Interviewer: A phenylalanine near the end of the target chain stands out, with several binder side chains gathered around it. The target is an Lrp/AsnC ligand binding domain-containing protein from Thiothrix sp., and the design is an 89-residue minibinder.

The target sequence is MNCVFVQLRCKPGTTYAVADEIYERDIVSELYSTSGEFDLLLKIYIPHDEDIGKFLNERILDIPNIKRSLTTLTFKAF

The binder starts as GEEMKIVGVLNVGNLLIVFEVPKGKEDEKPRFILGGNINSKPVSKKTIERIMKLVEEELEKVKSVEDISEEFKKELEEKILKILEEESQ

Structure prediction before any mutation:
Amino acid sequence: MNCVFVQLRCKPGTTYAVADEIYERDIVSELYSTSGEFDLLLKIYIPHDEDIGKFLNERILDIPNIKRSLTTLTFKAF
Amino acid sequence: GEEMKIVGVLNVGNLLIVFEVPKGKEDEKPRFILGGNINSKPVSKKTIERIMKLVEEELEKVKSVEDISEEFKKELEEKILKILEEESQ
């Protein structure tokens, strides 16, 4: 599994709805509210045989009200 | 799996550092995860190792999650940016 972080900026007033949809899809390991440039931080485990971009586009990034996203691949954690 | 709590997030350049503790262990030194933006040019393995070592050293100064302050993150960010500038030269 690849550990991937996704940070989402949501349209104003929609962060709760976006978070609920992510939760209902049951595809993230962890979901957090954040401040600053982004509203949500997702921790996702993606199988090694999956294309990360395709996985995210099909499972997360089609959710309404996402203004932008930033995907981060993890280097080895200690 | 293991229940973790994120106690700090730092975006620096095209890198992300996430500081975590296991739930119930907030009085312990956090551990960290380092990642890079999928669409950015790769940072060399040598430079990643330098940054990891720097973060480990700075975390040795941390006694609890309260020490992961905005000032701690800003100082760490400045050091990481300097390392990244050296990579680009």

Designer: That is target F75, on a loop. Every structure and outcome here comes from computed models of the complex, with nothing measured. The binder's third strand pairs with the target backbone at L73 and F75, its first two strands meet the target's sheet, and its first helix reaches F75 and F78. Each variant is compared with the baseline, the best design so far.

Interviewer: Any binding penalty from the binder edits K5Y and L34N together?

Designer: Yes, a large predicted penalty. K5 only grazes target Y32, while L34 rests against target F75 and hydrogen-bonds to its backbone. The variant has no reliable docked structure. Polar asparagine may suit that ring poorly, but the two edits can't be separated.

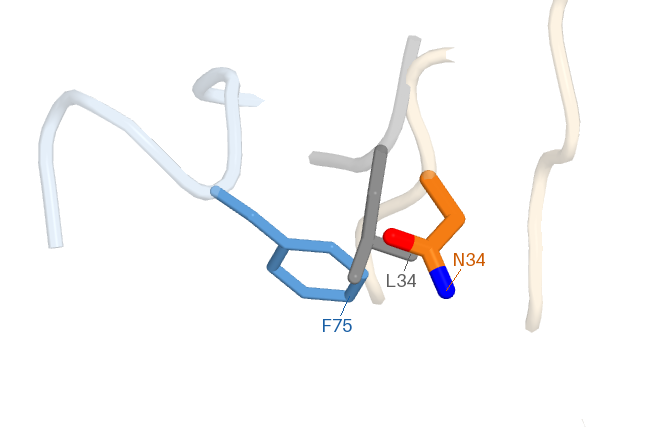
L34N beside target F75, with the old side chain gray, the new one orange and target residues blue. Here and below, any dashes link polar atoms that lie close in one sampled model; the description keeps to bonds found in a majority of the models.

Interviewer: What happens to affinity with G35L?

Designer: Predicted affinity falls sharply. G35, in the third strand, lightly brushes target T72 through F75. With leucine, the model finds no convincing placement. I infer that the paired strands leave little room for a side chain here.

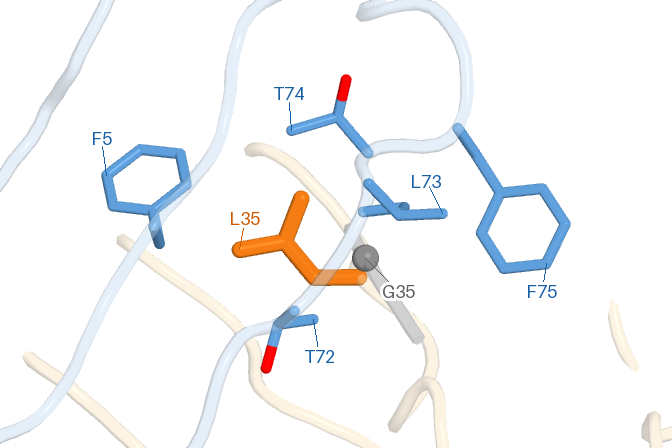
G35L with target F5 and T72 through F75.

Interviewer: Does L34E strengthen the binder's hold?

Designer: No, modelled binding gets much weaker. Leucine's fit against target F75 gives way to an uncertain complex. Burying a charge against an aromatic ring is probably costly.

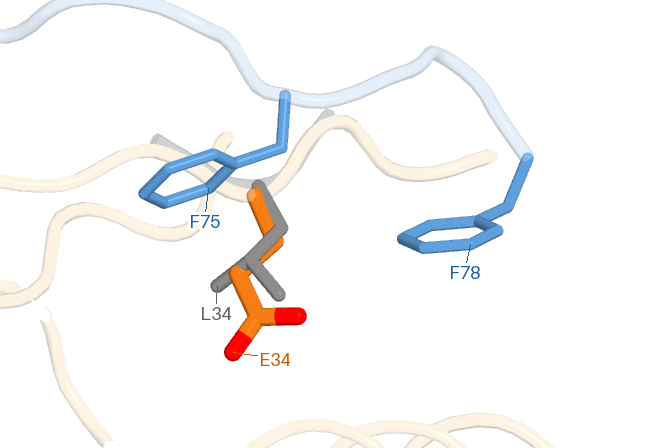
L34E near target F75 and F78.

Interviewer: Is I48Y likely to be harmful?

Designer: Yes, it is predicted to be very harmful. I48 reaches target F75 from the first helix, and the tyrosine variant gives no trustworthy arrangement. The larger side chain may crowd that spot.

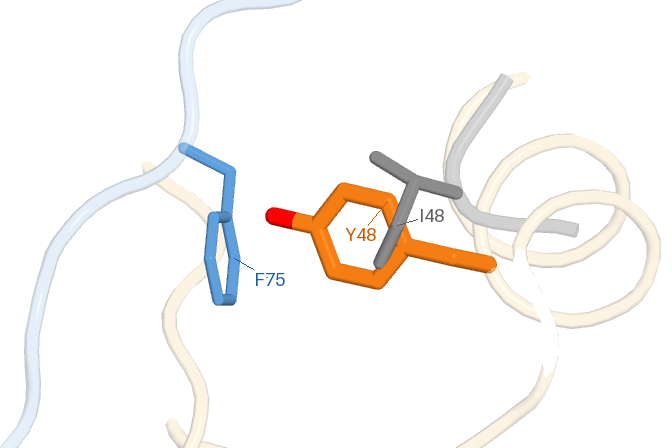
I48Y beside target F75.

Interviewer: Does G36P carry a penalty?

Designer: None is predicted, and no bonus either, so the baseline stays. Proline keeps glycine's backbone hydrogen bond to target L73 and adds contact with F75, which binder L15 loses. Binder V9 settles against target L41, and binder F32 and N37 gain hydrogen bonds to F78 and T72. These additions bring no net benefit.

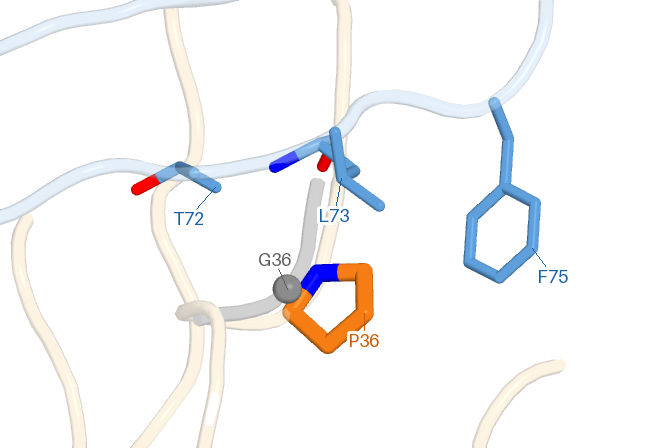
G36P with target T72, L73 and F75.

Interviewer: What does M52L do to affinity?

Designer: Computed affinity falls. Either side chain touches target F78 from the first helix, and binder F32 and L34 even gain backbone hydrogen bonds to F78 and K76. The contacts don't account for the drop.

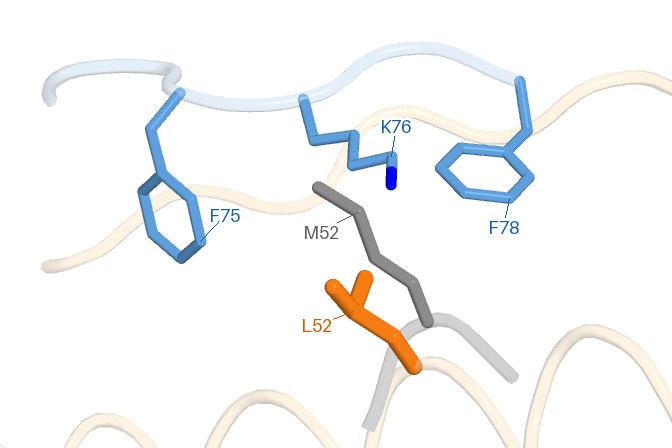
M52L near target F75, K76 and F78.

Interviewer: Does V9H tighten the hold?

Designer: Yes, it strengthens predicted binding and becomes the baseline. V9, in the first strand, hardly reaches target L41. Histidine lies against both L41 and T34, and binder I6 gains contact with target E30. A flat, partly polar ring seems to suit this mix of hydrophobic and hydroxyl side chains.

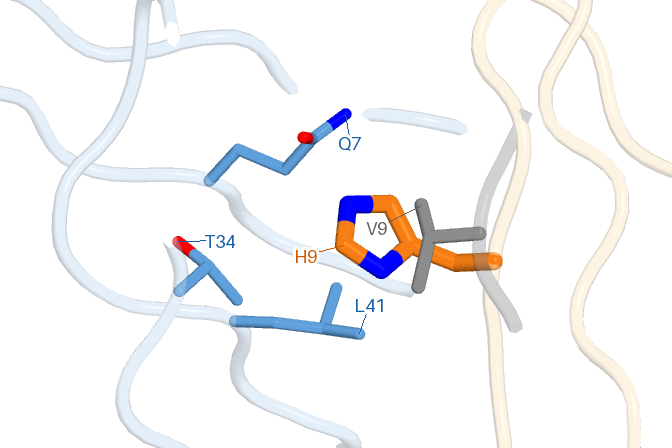
V9H with target Q7, T34 and L41.

Interviewer: Is G36Q likely to hurt?

Designer: Yes, badly, according to the prediction. Glutamine retains the backbone bond to target L73 and touches F75, while binder L15 loses F75 and binder I6 loses E30. Proline displaces L15 too without harm, so that loss alone is no explanation.

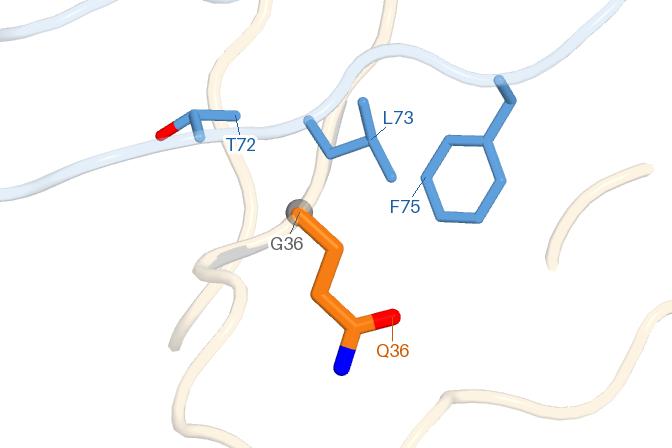
G36Q with target T72, L73 and F75.

Interviewer: Is there a cost to M4F with R31H?

Designer: Yes, a heavy predicted cost. In the first strand, M4 skims target E30, and phenylalanine merely skims E30 and Y32. Position 31, in the third strand, has no lasting target contact either way. The contacts reveal neither the cause nor which edit is responsible.

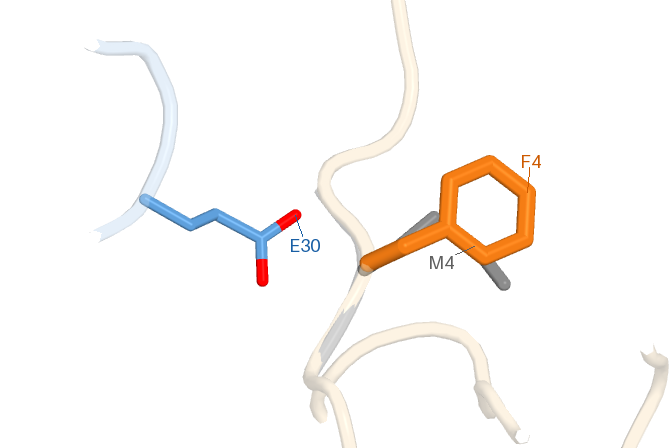
M4F near target E30.

Interviewer: How does affinity respond to S40T?

Designer: Modelled affinity drops steeply. Neither serine nor threonine stays in touch with the target from this loop. Threonine's branching might disturb the loop's shape, but that is a guess.

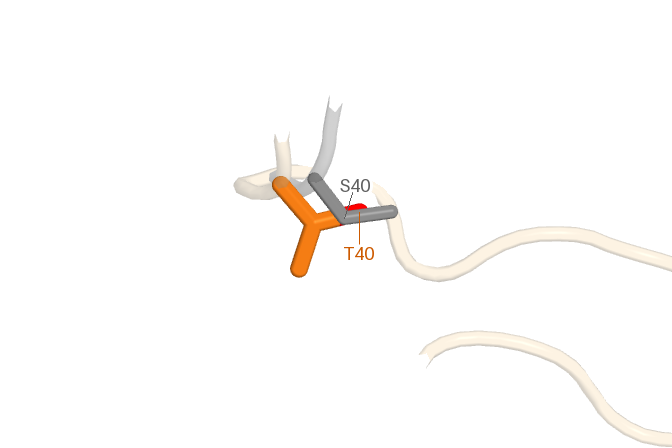
S40T, with no target residue close enough to be drawn.

Interviewer: Does L34Y strengthen binding?

Designer: No, predicted binding is far weaker. Tyrosine keeps the backbone bond and packing at target F75 and extends to K76 and F78. However, binder L15 and I48 both lose F75. The ring seems to win its own contacts at its neighbours' expense.

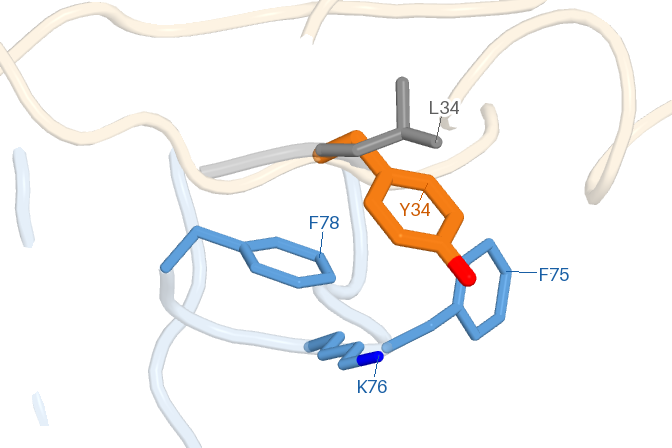
L34Y with target F75, K76 and F78.

Interviewer: Is I33V likely to do harm?

Designer: Yes, it is predicted to weaken binding. From the third strand, I33 spans target F5 and T74, whereas valine reaches only T74. The missing carbon probably leaves a gap beside F5.

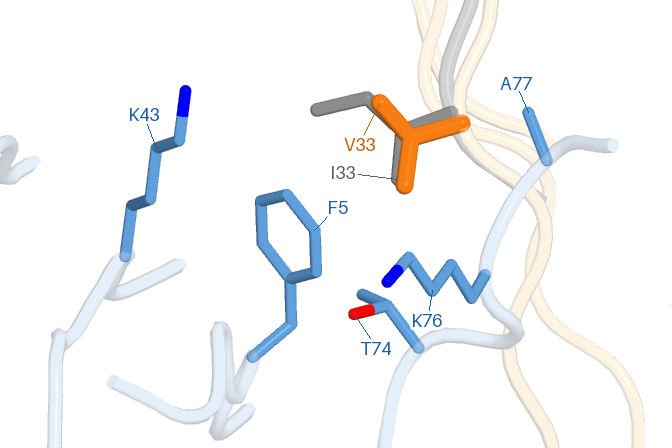
I33V with target residues including F5 and T74.

Interviewer: Any penalty from K5Y with H9I?

Designer: Yes, a large one in the model. K5 grazes target E30 and Y32, and tyrosine grazes only Y32. Isoleucine at 9 trades histidine's close fit on target T34 and L41 for glancing contact with them and Q7, and binder I6 loses E30. That fits a preference for histidine, though K5Y may contribute.

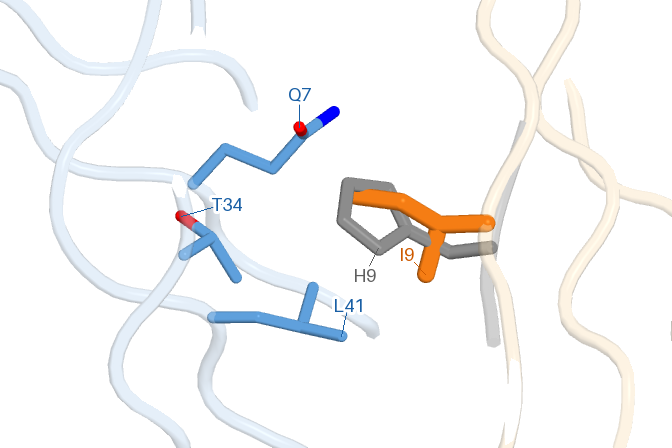
H9I with target Q7, T34 and L41.

Interviewer: What happens to affinity with L34F?

Designer: Predicted affinity falls a long way. Phenylalanine preserves leucine's contacts with target F75 and adds a backbone bond to K76, while binder L15 loses F75. Given the polar and aromatic replacements so far, I infer that this position needs leucine's shape as well as its hydrophobicity.

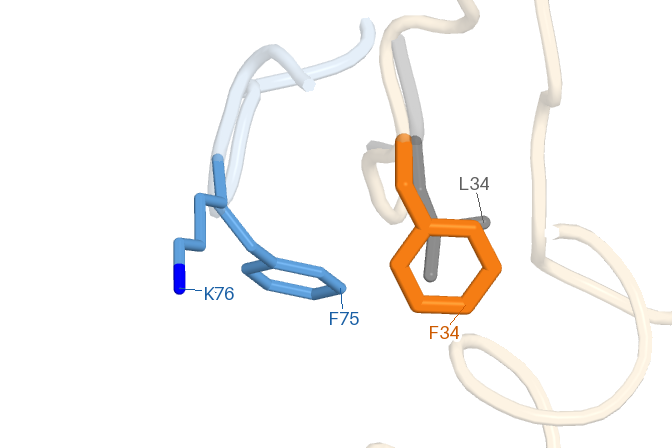
L34F beside target F75 and K76.

Interviewer: Do F32V and I48A together strengthen the hold?

Designer: No, computed binding stays roughly where it was, and neither is kept. F32 has no persistent target contact in this baseline, while valine makes a backbone bond to target F78. Alanine at 48 gives up F75. Binder L34 spreads onto target K76 and F78, and binder N37 hydrogen-bonds to T72, perhaps compensating.

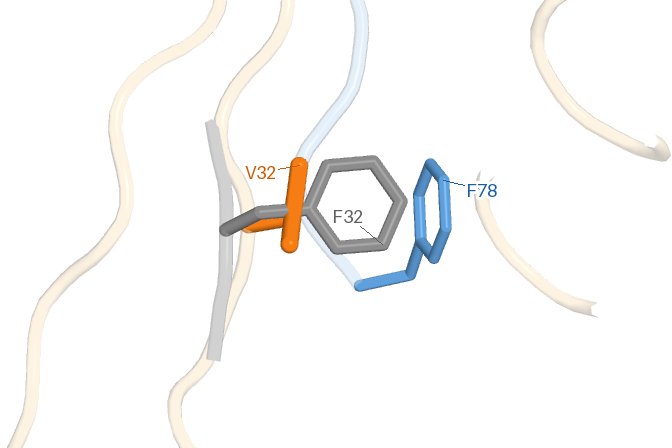
F32V near target F78.

Interviewer: Is E56K likely to be harmful?

Designer: No, it is predicted to help, and it joins V9H in the baseline. Neither side chain maintains a target contact from this part of the first helix. Elsewhere, binder M52 gains target F75, and binder N37 bonds to T72. Reversing the charge may shift the helix or improve longer-range electrostatics.

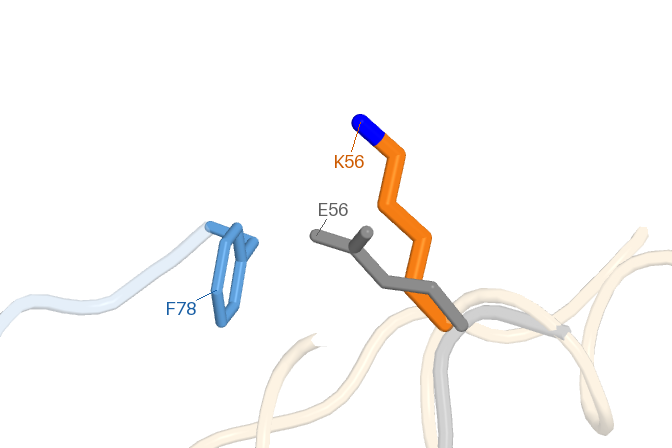
E56K with target F78.

Interviewer: Any penalty from G36Q on this baseline?

Designer: Yes, the predicted penalty is large. As before, glutamine keeps the backbone bond to target L73 and adds packing on F75. This time binder N37 loses its bond to T72. Touching F75 is evidently not enough.

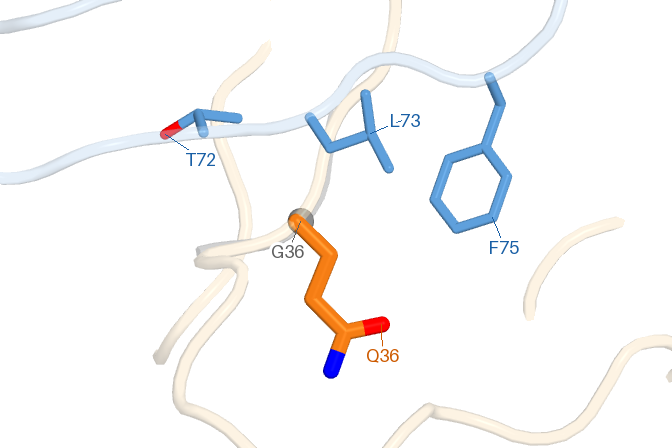
G36Q alongside target T72, L73 and F75.

Interviewer: What happens to affinity when F32H and G36Q go in together?

Designer: Predicted affinity rises, and both enter the baseline. F32 touches target F78 at this stage, and histidine lets go of it, while binder I48 and E49 gain that contact. Q36 again bonds to target L73 and lies against F75, and binder N37 again loses T72. Since G36Q alone hurts this same baseline, its effect depends on position 32. Perhaps removing the phenylalanine lets F78 settle against the helix, but no variant shows F32H alone.

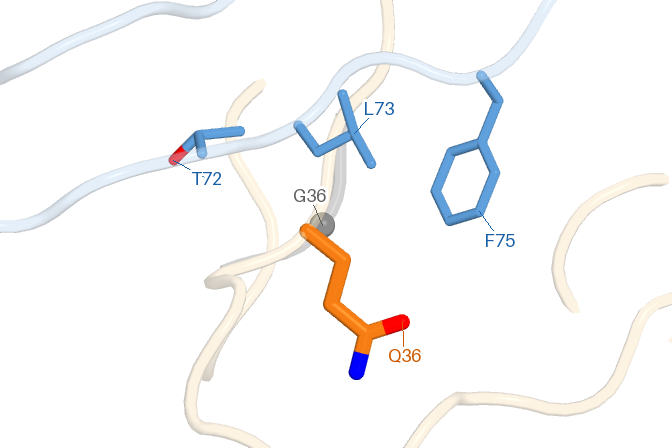
G36Q, from the variant with F32H, beside target T72, L73 and F75.

Interviewer: Does M52F strengthen the hold?

Designer: No, modelled binding is about unchanged, so methionine stays. M52 touches target F75 and F78, and phenylalanine touches only F78. Contact between the rings may offset the loss.

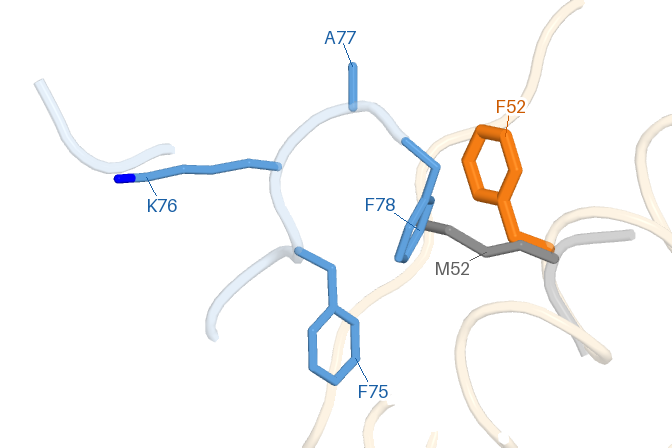
M52F with target F75 through F78.

Interviewer: Which design comes out best overall?

Designer: The one carrying V9H, F32H, G36Q and E56K. It is predicted to bind far better than the start, and its modelled interface is confident.

Its sequence is GEEMKIVGHLNVGNLLIVFEVPKGKEDEKPRHILGQNINSKPVSKKTIERIMKLVKEELEKVKSVEDISEEFKKELEEKILKILEEESQ

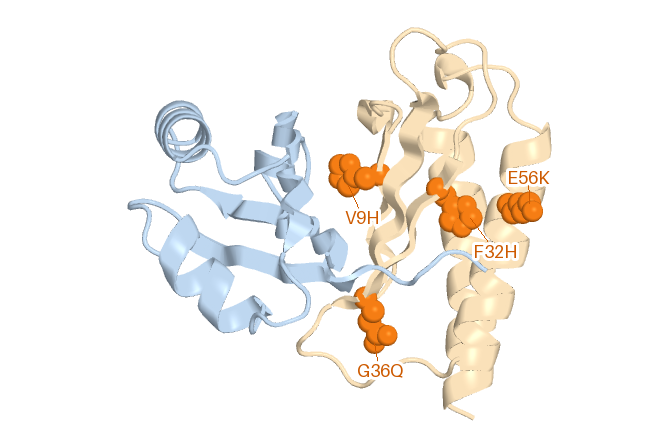
The whole final complex, target pale blue and binder pale orange, with side chains that differ from the start as orange spheres.

Interviewer: So what does this target want from a binder?

Designer: The predictions favor backbone pairing from binder positions 34, 36 and 38 to target F75, L73 and T71, with hydrophobic side chains around F75 and F78. That means leucine at 34, isoleucine at 48, and methionine or phenylalanine at 52. Glycine at 35 appears to keep the pairing unobstructed.

On the target's sheet, they favor isoleucine at binder position 33, covering F5 alongside binder L16 and V18, and histidine at 9 against T34 and L41. The model also retains binder I6 on target Y32 and L41, a hydrogen bond from binder N11 to Q7, and a salt bridge from binder E20 to K43, though no variant edits those residues. Away from direct contact, lysine is favored over glutamate at binder position 56.

The predictions argue against polar or aromatic replacements at binder position 34, leucine at 35 or 52, tyrosine at 48, valine at 33 and threonine at 40. They favor glutamine at 36 only in the company of histidine at 32.